User: The target is the DUF7124 domain-containing protein from Halococcus salifodinae: MTLAVDLAALHRLQNPRAVVVDTRQWAQHVGIVAKDSDAAVGFTTRHVIRRDFPRNSCDRKTALKNAHSRFKTDRHVYVGVEDSRILAEGSEWEFLYVETAAEMAGWLLGDDTCDDRTLRARLRKLF
The starting binder is a nanobody, numbered sequentially along the chain shown: QVQLQESGGGLVQPGGSLRLSCAASGTISGLNFMGWYRQAPGKERELVASIFTPRGLRYAESVEGRFTISRDNVKNTLYLQMNSLKPEDTAMYYCRDFLTRSWGQGTQVTVSS

The predicted pose of the binder on its target:
Amino acid sequence: MTLAVDLAALHRLQNPRAVVVDTRQWAQHVGIVAKDSDAAVGFTTRHVIRRDFPRNSCDRKTALKNAHSRFKTDRHVYVGVEDSRILAEGSEWEFLYVETAAEMAGWLLGDDTCDDRTLRARLRKLF
Amino acid sequence: QVQLQESGGGLVQPGGSLRLSCAASGTISGLNFMGWYRQAPGKERELVASIFTPRGLRYAESVEGRFTISRDNVKNTLYLQMNSLKPEDTAMYYCRDFLTRSWGQGTQVTVSS
Repeated sequence: MTLAVDLAALHRLQNPRAVVVDTRQWAQHVGIVAKDSDAAVGFTTRHVIRRDFPRNSCDRKTALKNAHSRFKTDRHVYVGVEDSRILAEGSEWEFLYVETAAEMAGWLLGDDTCDDRTLRARLRKLF
Repeated sequence: QVQLQESGGGLVQPGGSLRLSCAASGTISGLNFMGWYRQAPGKERELVASIFTPRGLRYAESVEGRFTISRDNVKNTLYLQMNSLKPEDTAMYYCRDFLTRSWGQGTQVTVSS
């Protein structure tokens, strides 16, 4: 599959580099899309994150469209937040809320809790 | 509209085995991004196993090595093979589709001597 992760969704996760590394074990292509392309470059540089798309600075809808055209996998999944859901609507991209993706894949949300038991309980309440 | 129907629950002795089935119907495309949850009396619903890609299988620590999630795309059916059952596995078991956030009705599993 081809996976696109919204930068806003990455900000919701603890240890975003480890999350992206985990996704590469089961996704063939991993991209990071953002409202602010410079913010995405800064974030991926700071966290030492390698992304497969976008190649060039562009808006999120253009990045998703171009990635779908470029990467011919069986599925195209976009992990995002409520504000990003509209970008998948009417497209070939299947939308997944970051909270749902975190529960499914065992990723930790970036809440202030230090107790792993407490974090698991909060994730279950959200889903 | 996705519809999920669980079956295969029942009463079993400790150390026994059960195979749960989840028949999926409606507009669901494939059986990726699905999972099994359970809820014991007085407890919160917990994720037991999930499947989201051919390589994306995850299990709760309490069931790893004993339970196996699998799918049959021809029958549109998700399975949970449960081996070496323990009394603490007693719960209502639910199938979920993560993309539509849909739940099945549940099937009861009771492990008792």
Every structure and every binding effect discussed here is computed, and none has been measured. The first round is G30R, in CDR1, which gives a residue with no side chain a long, positively charged one. How does it do?

Model: G30R ranks about level with the starting design, so the start remains the running best. Gly30 has no steady contact with the target. Arg30 forms a salt bridge with the target's Glu94, a strand residue. The charges suit each other, yet predicted affinity doesn't move. Perhaps this pairing, near water, adds little beyond what it costs to hold a flexible side chain in place.

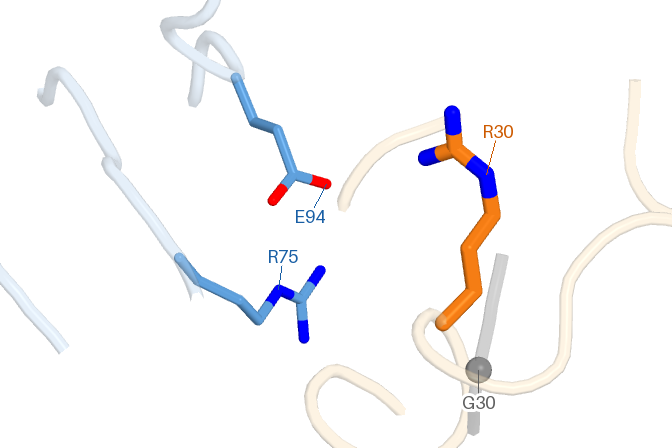
Close-up of G30R, with the old side chain in gray, the new one in orange and the target's Arg75 and Glu94 in blue. Each close-up shows one of several predicted models, with close polar atoms joined by dashes; a bond that most other predictions lack is treated as absent in the text.

User: The next round turns to CDR2 with S50F, a small polar side chain exchanged for a large aromatic one. What happens?

Model: S50F ranks lower, and the starting design stays the running best. The side chain of Ser50 hydrogen-bonds to the backbone of the target's Met104, on a helix. For Phe50 the model offers no reliable placement, so its new contacts can't be read. What can be said is that phenylalanine can't make the hydrogen bond that serine makes, and it is much bulkier. Either could contribute to the drop.

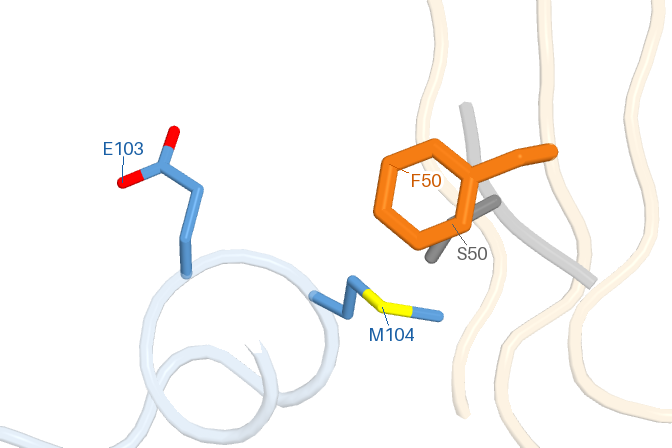
Close-up of S50F, with the target's Glu103 and Met104.

User: Back in CDR1, N32D swaps a neutral amide for a negatively charged acid of almost the same size. Does that matter?

Model: It matters a great deal in the predictions: N32D ranks far higher and becomes the running best. Asn32 lies against the target's Arg75, a strand residue. Asp32 stays there and adds a salt bridge to it. Since size hardly changes, the new charge is the likely reason. The neighborhood shifts as well, with the binder's Ser29 now hydrogen-bonding to the target's Arg75 and Glu94, and the binder's Phe33 reaching the target's Trp26. Asp32 is carried forward.

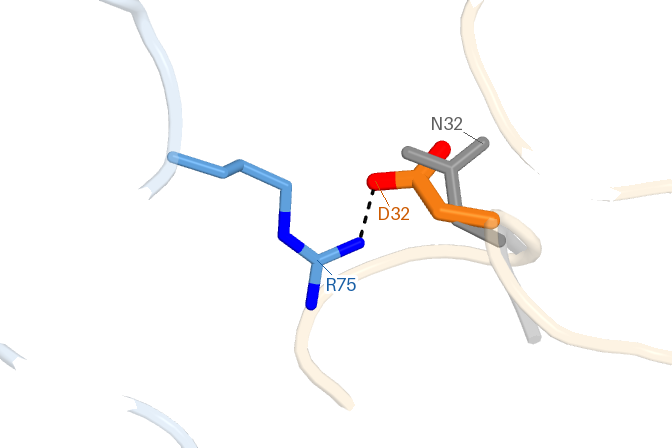
Close-up of N32D, with the target's Arg75.

User: With Asp32 in place, F33R changes the neighboring CDR1 residue from a nonpolar aromatic to a charged side chain. How does it compare?

Model: F33R ranks far lower than the running best, which stays unchanged. Phe33 is a hub of this interface, touching the target's Met1, Trp26, Arg75, Val77, Leu96 and Met104. Most of those are nonpolar. Arg33 can't be placed with confidence, so nothing certain can be said about where it goes. A plausible reason for the fall is that a positive charge is poorly suited to a mostly greasy pocket that also contains the target's own Arg75.

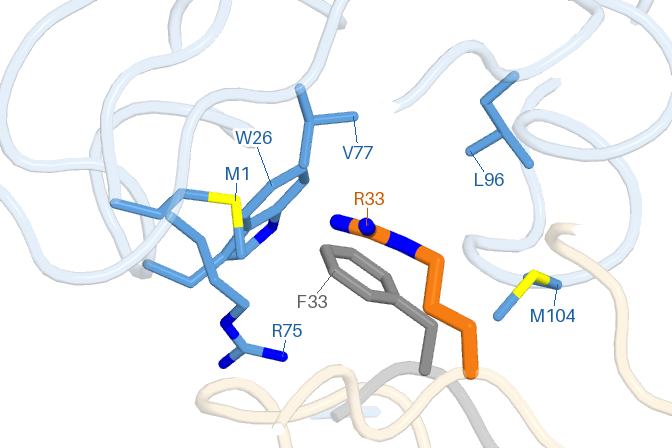
Close-up of F33R, with the target's Met1, Trp26, Arg75, Val77, Leu96 and Met104.

User: Next is F98Y in CDR3, which keeps the aromatic ring and adds a hydroxyl. What does that single group do?

Model: Predicted affinity decreases with F98Y, so Phe98 is kept. Both Phe98 and Tyr98 sit against the target's Thr100 and Met104, on the helix. Elsewhere, the binder's Arg58 even picks up a hydrogen bond to the backbone of the target's Glu103. The contact list therefore doesn't show a loss. The hydroxyl is the only chemical change, so the inference is that a polar group is unwelcome at this spot.

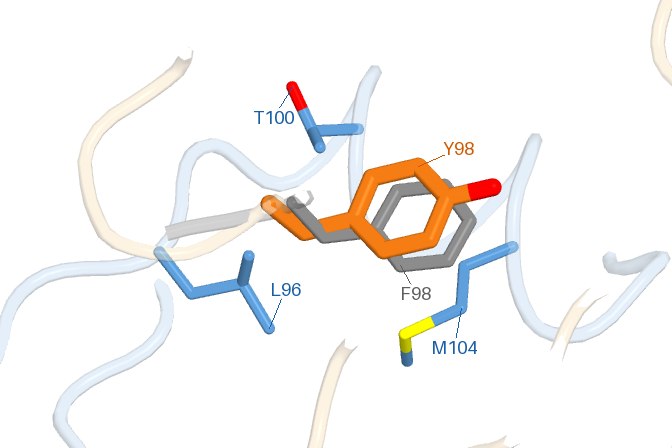
Close-up of F98Y, with the target's Leu96, Thr100 and Met104.

User: The following round is T53V in CDR2. The two side chains have nearly the same shape, but valine has no hydroxyl. Any effect?

Model: There is no real change: T53V ranks about the same, and the running best stands. Thr53 only grazes the target's Met1 and Trp26, and so does Val53. A side chain at the fringe of the contact probably has little influence either way. Some contacts do vanish nearby, namely the hydrogen bonds from the binder's Ser29 to the target's Arg75 and Glu94, and the touch between Phe33 and Trp26. Their loss carries no visible penalty, a warning against reading too much into any single contact.

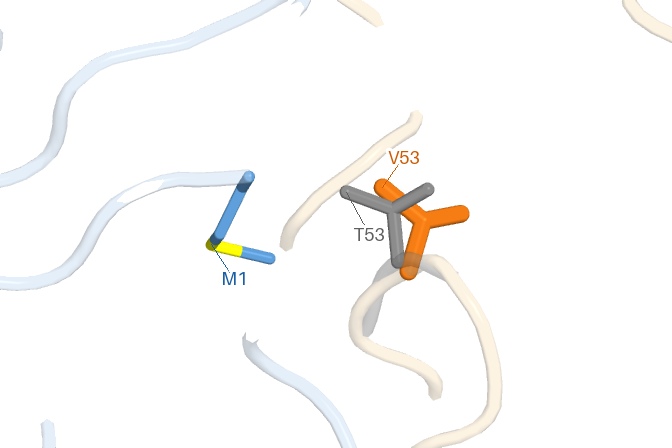
Close-up of T53V, with the target's Met1.

User: D32W revisits the CDR1 position that now holds aspartate and puts a large, neutral aromatic there. Is size a fair substitute for charge?

Model: Not according to the predictions, as D32W ranks lower and Asp32 stays. Asp32 both touches the target's Arg75 and forms a salt bridge with it, whereas Trp32 keeps only the touch. Binder residue Ser29 also loses its hydrogen bond to Arg75, and Phe33 its contact with Trp26, while Arg58 gains a hydrogen bond to the backbone of Ala105. The lost charge pairing is the likeliest cause. It agrees with the gain seen when Asn32 became aspartate.

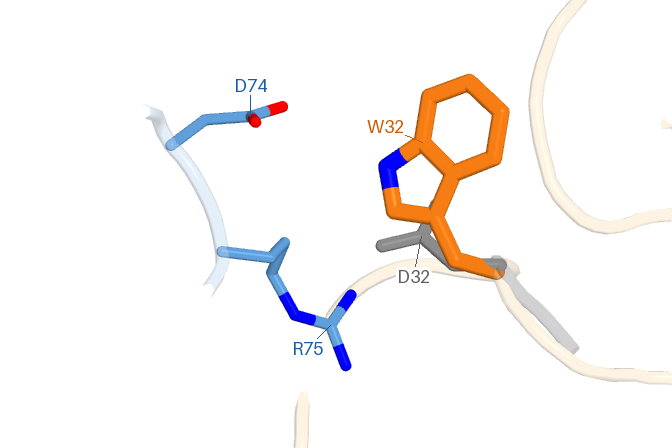
Close-up of D32W, with the target's Asp74 and Arg75.

User: Still in CDR1, S29D replaces a small polar residue with a negatively charged one. Where does it rank?

Model: S29D ranks about level with the running best, so it isn't carried forward. Ser29 hydrogen-bonds to the target's Arg75 and Glu94. Asp29 has no such bonds and places its negative charge close to Glu94, which is also negative. That should be mildly unfavorable, yet predicted affinity hardly changes. The position may be too exposed for the repulsion to count for much.

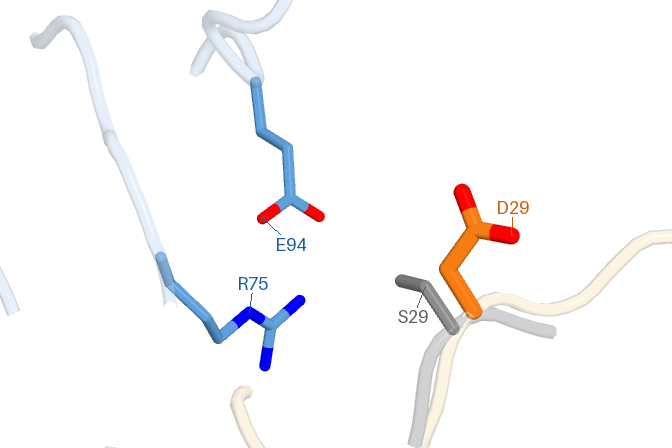
Close-up of S29D, with the target's Arg75 and Glu94.

User: Now two substitutions arrive together, G30R + L99I. One returns arginine to CDR1, and the other exchanges two similar-sized nonpolar side chains in CDR3. What does the pair do?

Model: The pair ranks higher, and the running best now carries Arg30, Asp32 and Ile99. The contacts don't explain why. Arg30 only grazes the target's Arg75, a residue of like charge. Ile99 stays against Leu96 but gives up the contact Leu99 had with Glu94. Ser29 loses its hydrogen bonds to Arg75 and Glu94, and Phe33 its contact with Trp26. G30R alone is neutral on the starting design, but that was before Asp32 was present, so credit can't be assigned to either substitution.

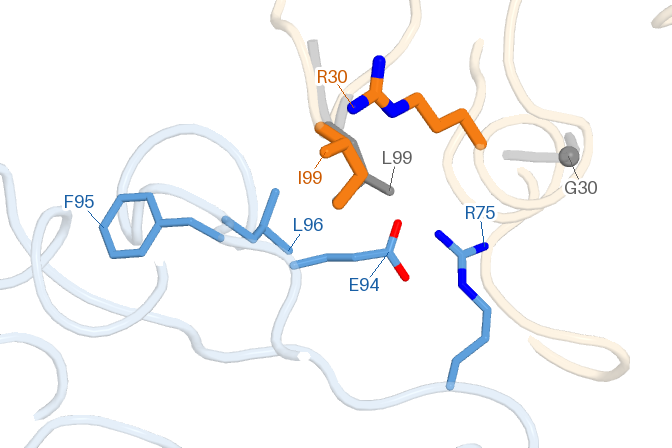
Close-up of G30R + L99I, with the target's Arg75, Glu94, Phe95 and Leu96.

User: I99Y then tests a larger, aromatic and partly polar side chain at that CDR3 position. How does it fare?

Model: Predicted affinity decreases sharply with I99Y, and Ile99 remains. On paper the new residue looks busier. Ile99 touches only the target's Leu96, while Tyr99 touches Arg75, Glu94 and Leu96 and hydrogen-bonds to Arg75. The binder's Arg58 also gains a salt bridge with Asp22. The contact list can't account for the fall. One possibility is that tyrosine's extra bulk strains a spot that a compact nonpolar residue fills comfortably.

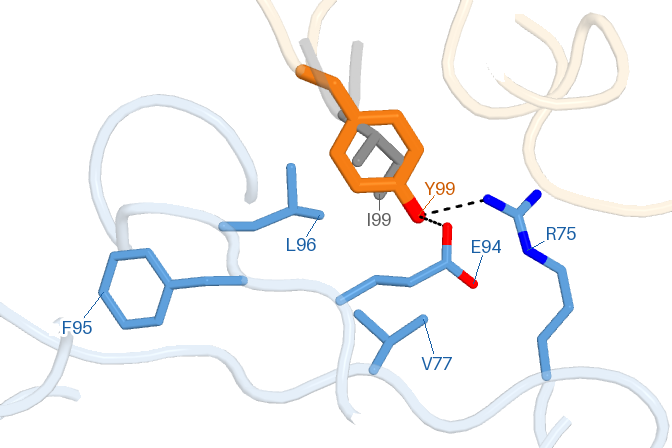
Close-up of I99Y, with the target's Arg75, Val77, Glu94, Phe95 and Leu96.

User: Another pair follows, F52H + F98M. It replaces an aromatic in CDR2 with a smaller, more polar ring, and the one in CDR3 with a flexible nonpolar chain. What is the verdict?

Model: F52H + F98M ranks lower, so both phenylalanines stay. The contacts at the two positions are unchanged: residue 52 still meets the target's Trp26, Met104 and Ala105, and residue 98 still meets Thr100 and Met104. Phe33 and Leu47 even gain contacts, with Trp26 and Glu103 respectively. The drop may reflect the loss of two large nonpolar rings, but this round can't say which one matters more.

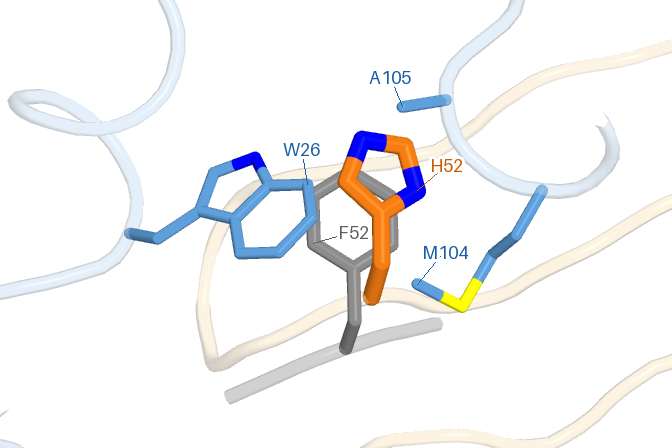
Close-up of F52H, from the round F52H + F98M, with the target's Trp26, Met104 and Ala105.

User: S50R goes back to the CDR2 serine, this time with a long, positively charged side chain. What is the result?

Model: S50R ranks far lower, and Ser50 is kept. Both side chains hydrogen-bond to the backbone of Met104, and Arg50 also lies against that residue. Meanwhile, the binder's Arg58 loses its contact with Ala105. Since the hydrogen bond survives, its loss can't be the cause here. Size is a reasonable inference, because the much larger phenylalanine also ranks lower at this position.

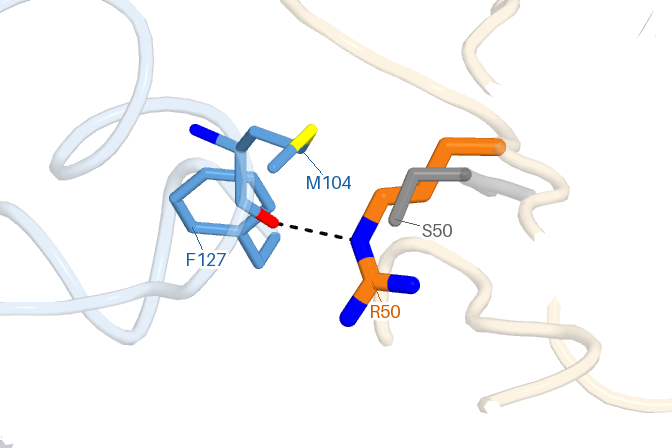
Close-up of S50R, with the target's Met104 and Phe127.

User: The next round combines S29E + F33Y, both in CDR1. One adds a negative charge, the other a hydroxyl on the central aromatic. Do they help?

Model: No, S29E + F33Y ranks far lower, and the running best is unchanged. Ser29 barely reaches Arg75, and Glu29 has no steady contact. Phe33 touches the target's Met1, Arg75, Val77 and Met104. Tyr33 instead hydrogen-bonds to Arg75 and Glu94 and touches Leu96 and Met104. The whole binder shifts on the target, and Ile99 loses Leu96 while Phe98 loses Thr100. Polar bonds may be a poor trade for nonpolar contact here, but this round alone can't divide the blame.

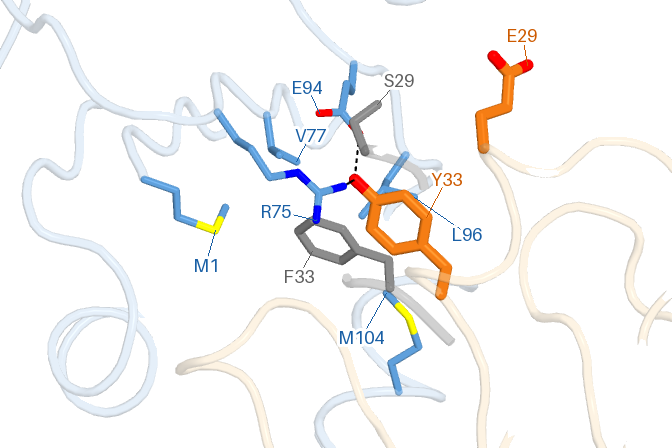
Close-up of S29E + F33Y, with the target's Met1, Arg75, Val77, Glu94, Leu96 and Met104.

User: F98N replaces the CDR3 aromatic with a small, polar amide. What changes?

Model: F98N ranks lower, and Phe98 stays. Asn98 still touches the target's Thr100 and Met104, as Phe98 does. Nearby, the binder's Arg96 loses its salt bridge with Glu103, although Leu47, Arg58 and Arg101 gain contacts. The likely reason is that a small polar side chain offers less nonpolar surface to Met104, and the lost salt bridge may add to it.

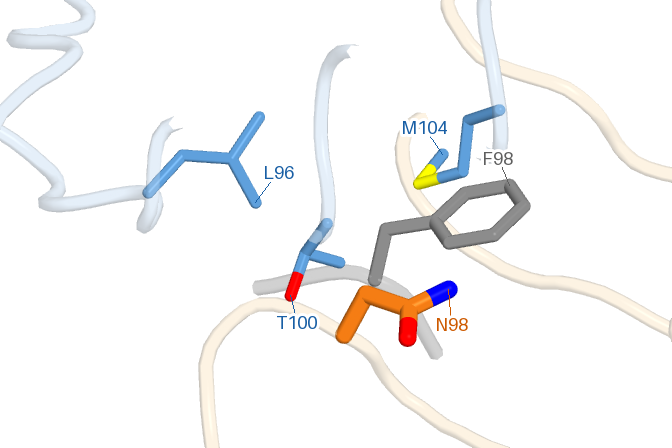
Close-up of F98N, with the target's Leu96, Thr100 and Met104.

User: At the same position, F98R brings length and a positive charge. How does that rank?

Model: F98R ranks far lower, a bigger drop than either tyrosine or asparagine gives there. Phe98 therefore remains, with its contacts to Thr100 and Met104. Arg98 has no dependable modelled position, so its contacts can't be compared. A full charge where a nonpolar ring normally sits is a sensible explanation, in line with the milder losses from polar side chains.

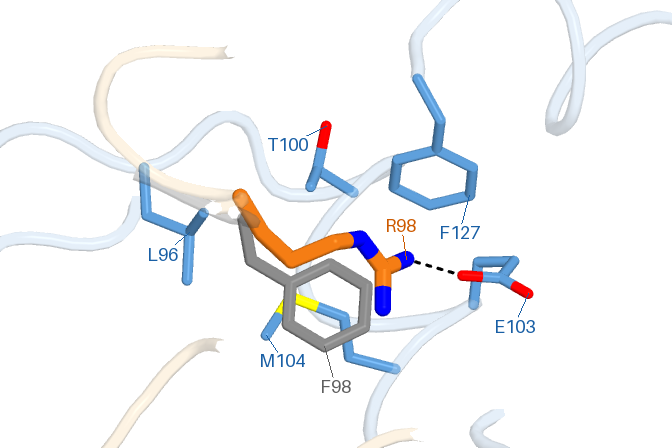
Close-up of F98R, with the target's Leu96, Thr100, Glu103, Met104 and Phe127.

User: F52P returns to CDR2 and swaps the large aromatic for a compact, nonpolar proline. Where does it land?

Model: F52P ranks higher and joins the running best, alongside Arg30, Asp32 and Ile99. Phe52 touches the target's Trp26, Met104 and Ala105, and Pro52 keeps the first two. Phe33 gains Trp26, while Asp32 no longer lies against Arg75. That is roughly an even exchange, so the contacts don't clearly explain the gain. It does suggest that a large ring isn't needed here, provided the side chain stays nonpolar.

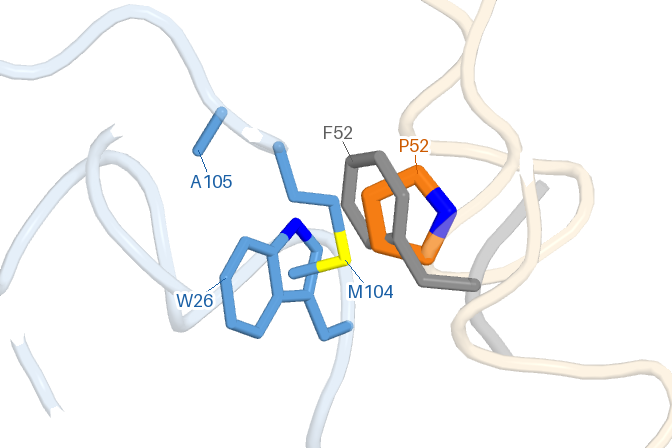
Close-up of F52P, with the target's Trp26, Met104 and Ala105.

User: F33P + F98L changes both remaining aromatic contact residues to smaller, nonpolar ones. Does proline work as well at 33 as at 52?

Model: It doesn't appear to: F33P + F98L ranks far lower, and both phenylalanines stay. Phe33 touches Met1, Trp26, Arg75, Val77, Leu96 and Met104 on the target, and Phe98 touches Thr100 and Met104. Neither replacement has a trustworthy pose. Both lose an aromatic ring and some bulk, which could leave the nonpolar surface poorly filled. The separate contributions remain unknown.

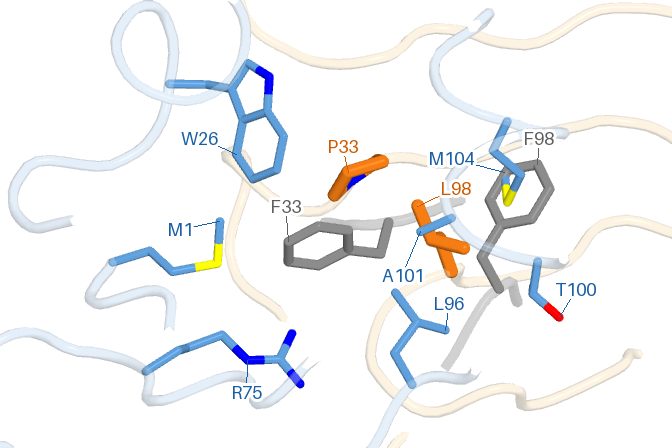
Close-up of F33P + F98L, with the target's Met1, Trp26, Arg75, Leu96, Thr100, Ala101 and Met104.

User: F33Y now appears by itself, without a change at residue 29. What does it show?

Model: F33Y alone ranks far lower, so Phe33 is retained. It loses a well-defined place among Met1, Trp26, Arg75, Val77, Leu96 and Met104, and the model can't settle where Tyr33 sits. Only a hydroxyl has been added, so its polarity, or the room it needs, is the probable problem. This also shows that F33Y is enough to cause a large predicted loss without S29E, at least in the current design.

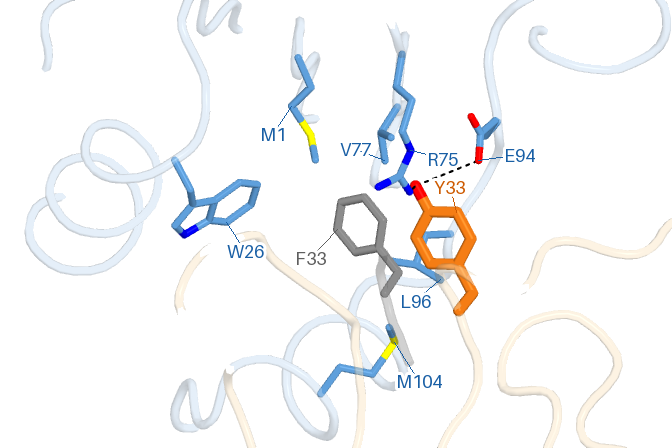
Close-up of F33Y, with the target's Met1, Trp26, Arg75, Val77, Glu94, Leu96 and Met104.

User: And S29Y, which puts a large aromatic at the CDR1 serine?

Model: S29Y ranks about the same, and the running best is unchanged. Ser29 barely reaches the target's Arg75, and Tyr29 makes no steady contact at all. With so little interaction before or after, a flat result is unsurprising. Aspartate was neutral here too, so the position seems tolerant.

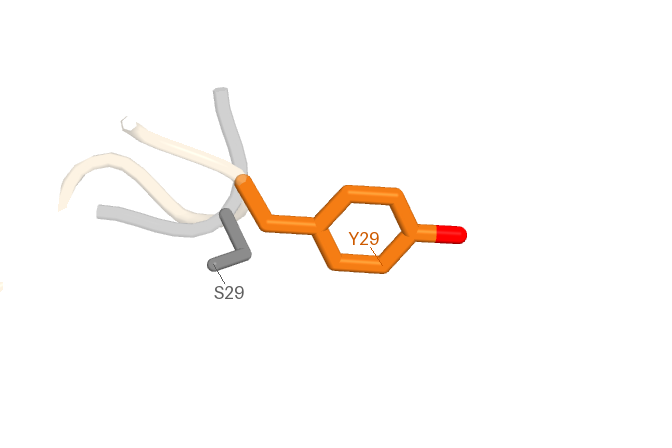
Close-up of S29Y, where no target residue is close enough to be drawn.

User: Which design is best overall, then, and what does this target want from a binder?

Model: The best design carries G30R + N32D + F52P + L99I and ranks far higher than the start in the predictions: QVQLQESGGGLVQPGGSLRLSCAASGTISRLDFMGWYRQAPGKERELVASIPTPRGLRYAESVEGRFTISRDNVKNTLYLQMNSLKPEDTAMYYCRDFITRSWGQGTQVTVSS

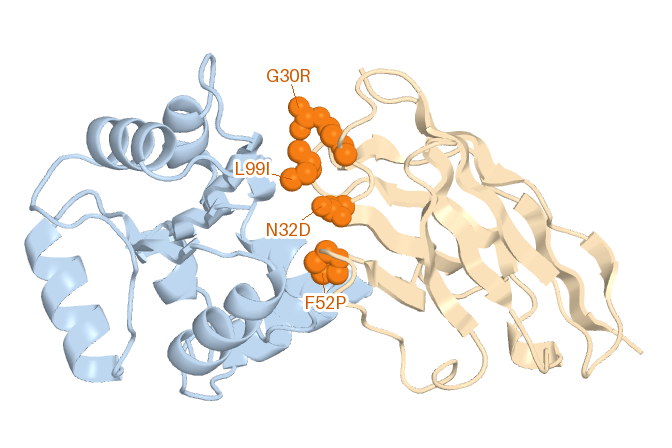
The whole complex, with the target in pale blue, the binder in pale orange and the side chains that differ from the start as orange spheres.

The predictions favor a nonpolar core with charges matched around it. Phe33 is central, set among the target's Met1, Trp26, Arg75, Val77, Leu96 and Met104. Keep phenylalanine there, since arginine and even tyrosine cost a great deal. Phe98, against Thr100 and Met104, also looks best left alone: tyrosine and asparagine rank lower, and arginine far lower. Methionine and leucine were tried there only alongside other substitutions, so their own effects are uncertain.

Position 32 wants a negative charge to pair with the target's Arg75, as both asparagine and tryptophan rank below aspartate. Position 50 wants a small side chain such as serine, which hydrogen-bonds to the backbone of Met104, so avoid phenylalanine and arginine. Position 52 accepts compact, nonpolar proline beside Trp26 and Met104. Position 99 suits isoleucine against Leu96, and tyrosine is best avoided, though isoleucine's advantage over leucine was never separated from G30R. Arg30 forms a salt bridge with Glu94 in the final model, but its own benefit is equally unproven. Positions 29 and 53 matter little in the substitutions tried alone.

The broader lesson is that more contacts don't guarantee a better prediction. Tyr99 gained several and fell far, while Pro52 lost one of its own and rose. What a side chain brings in charge, size and polarity deserves as much attention as how many residues it touches.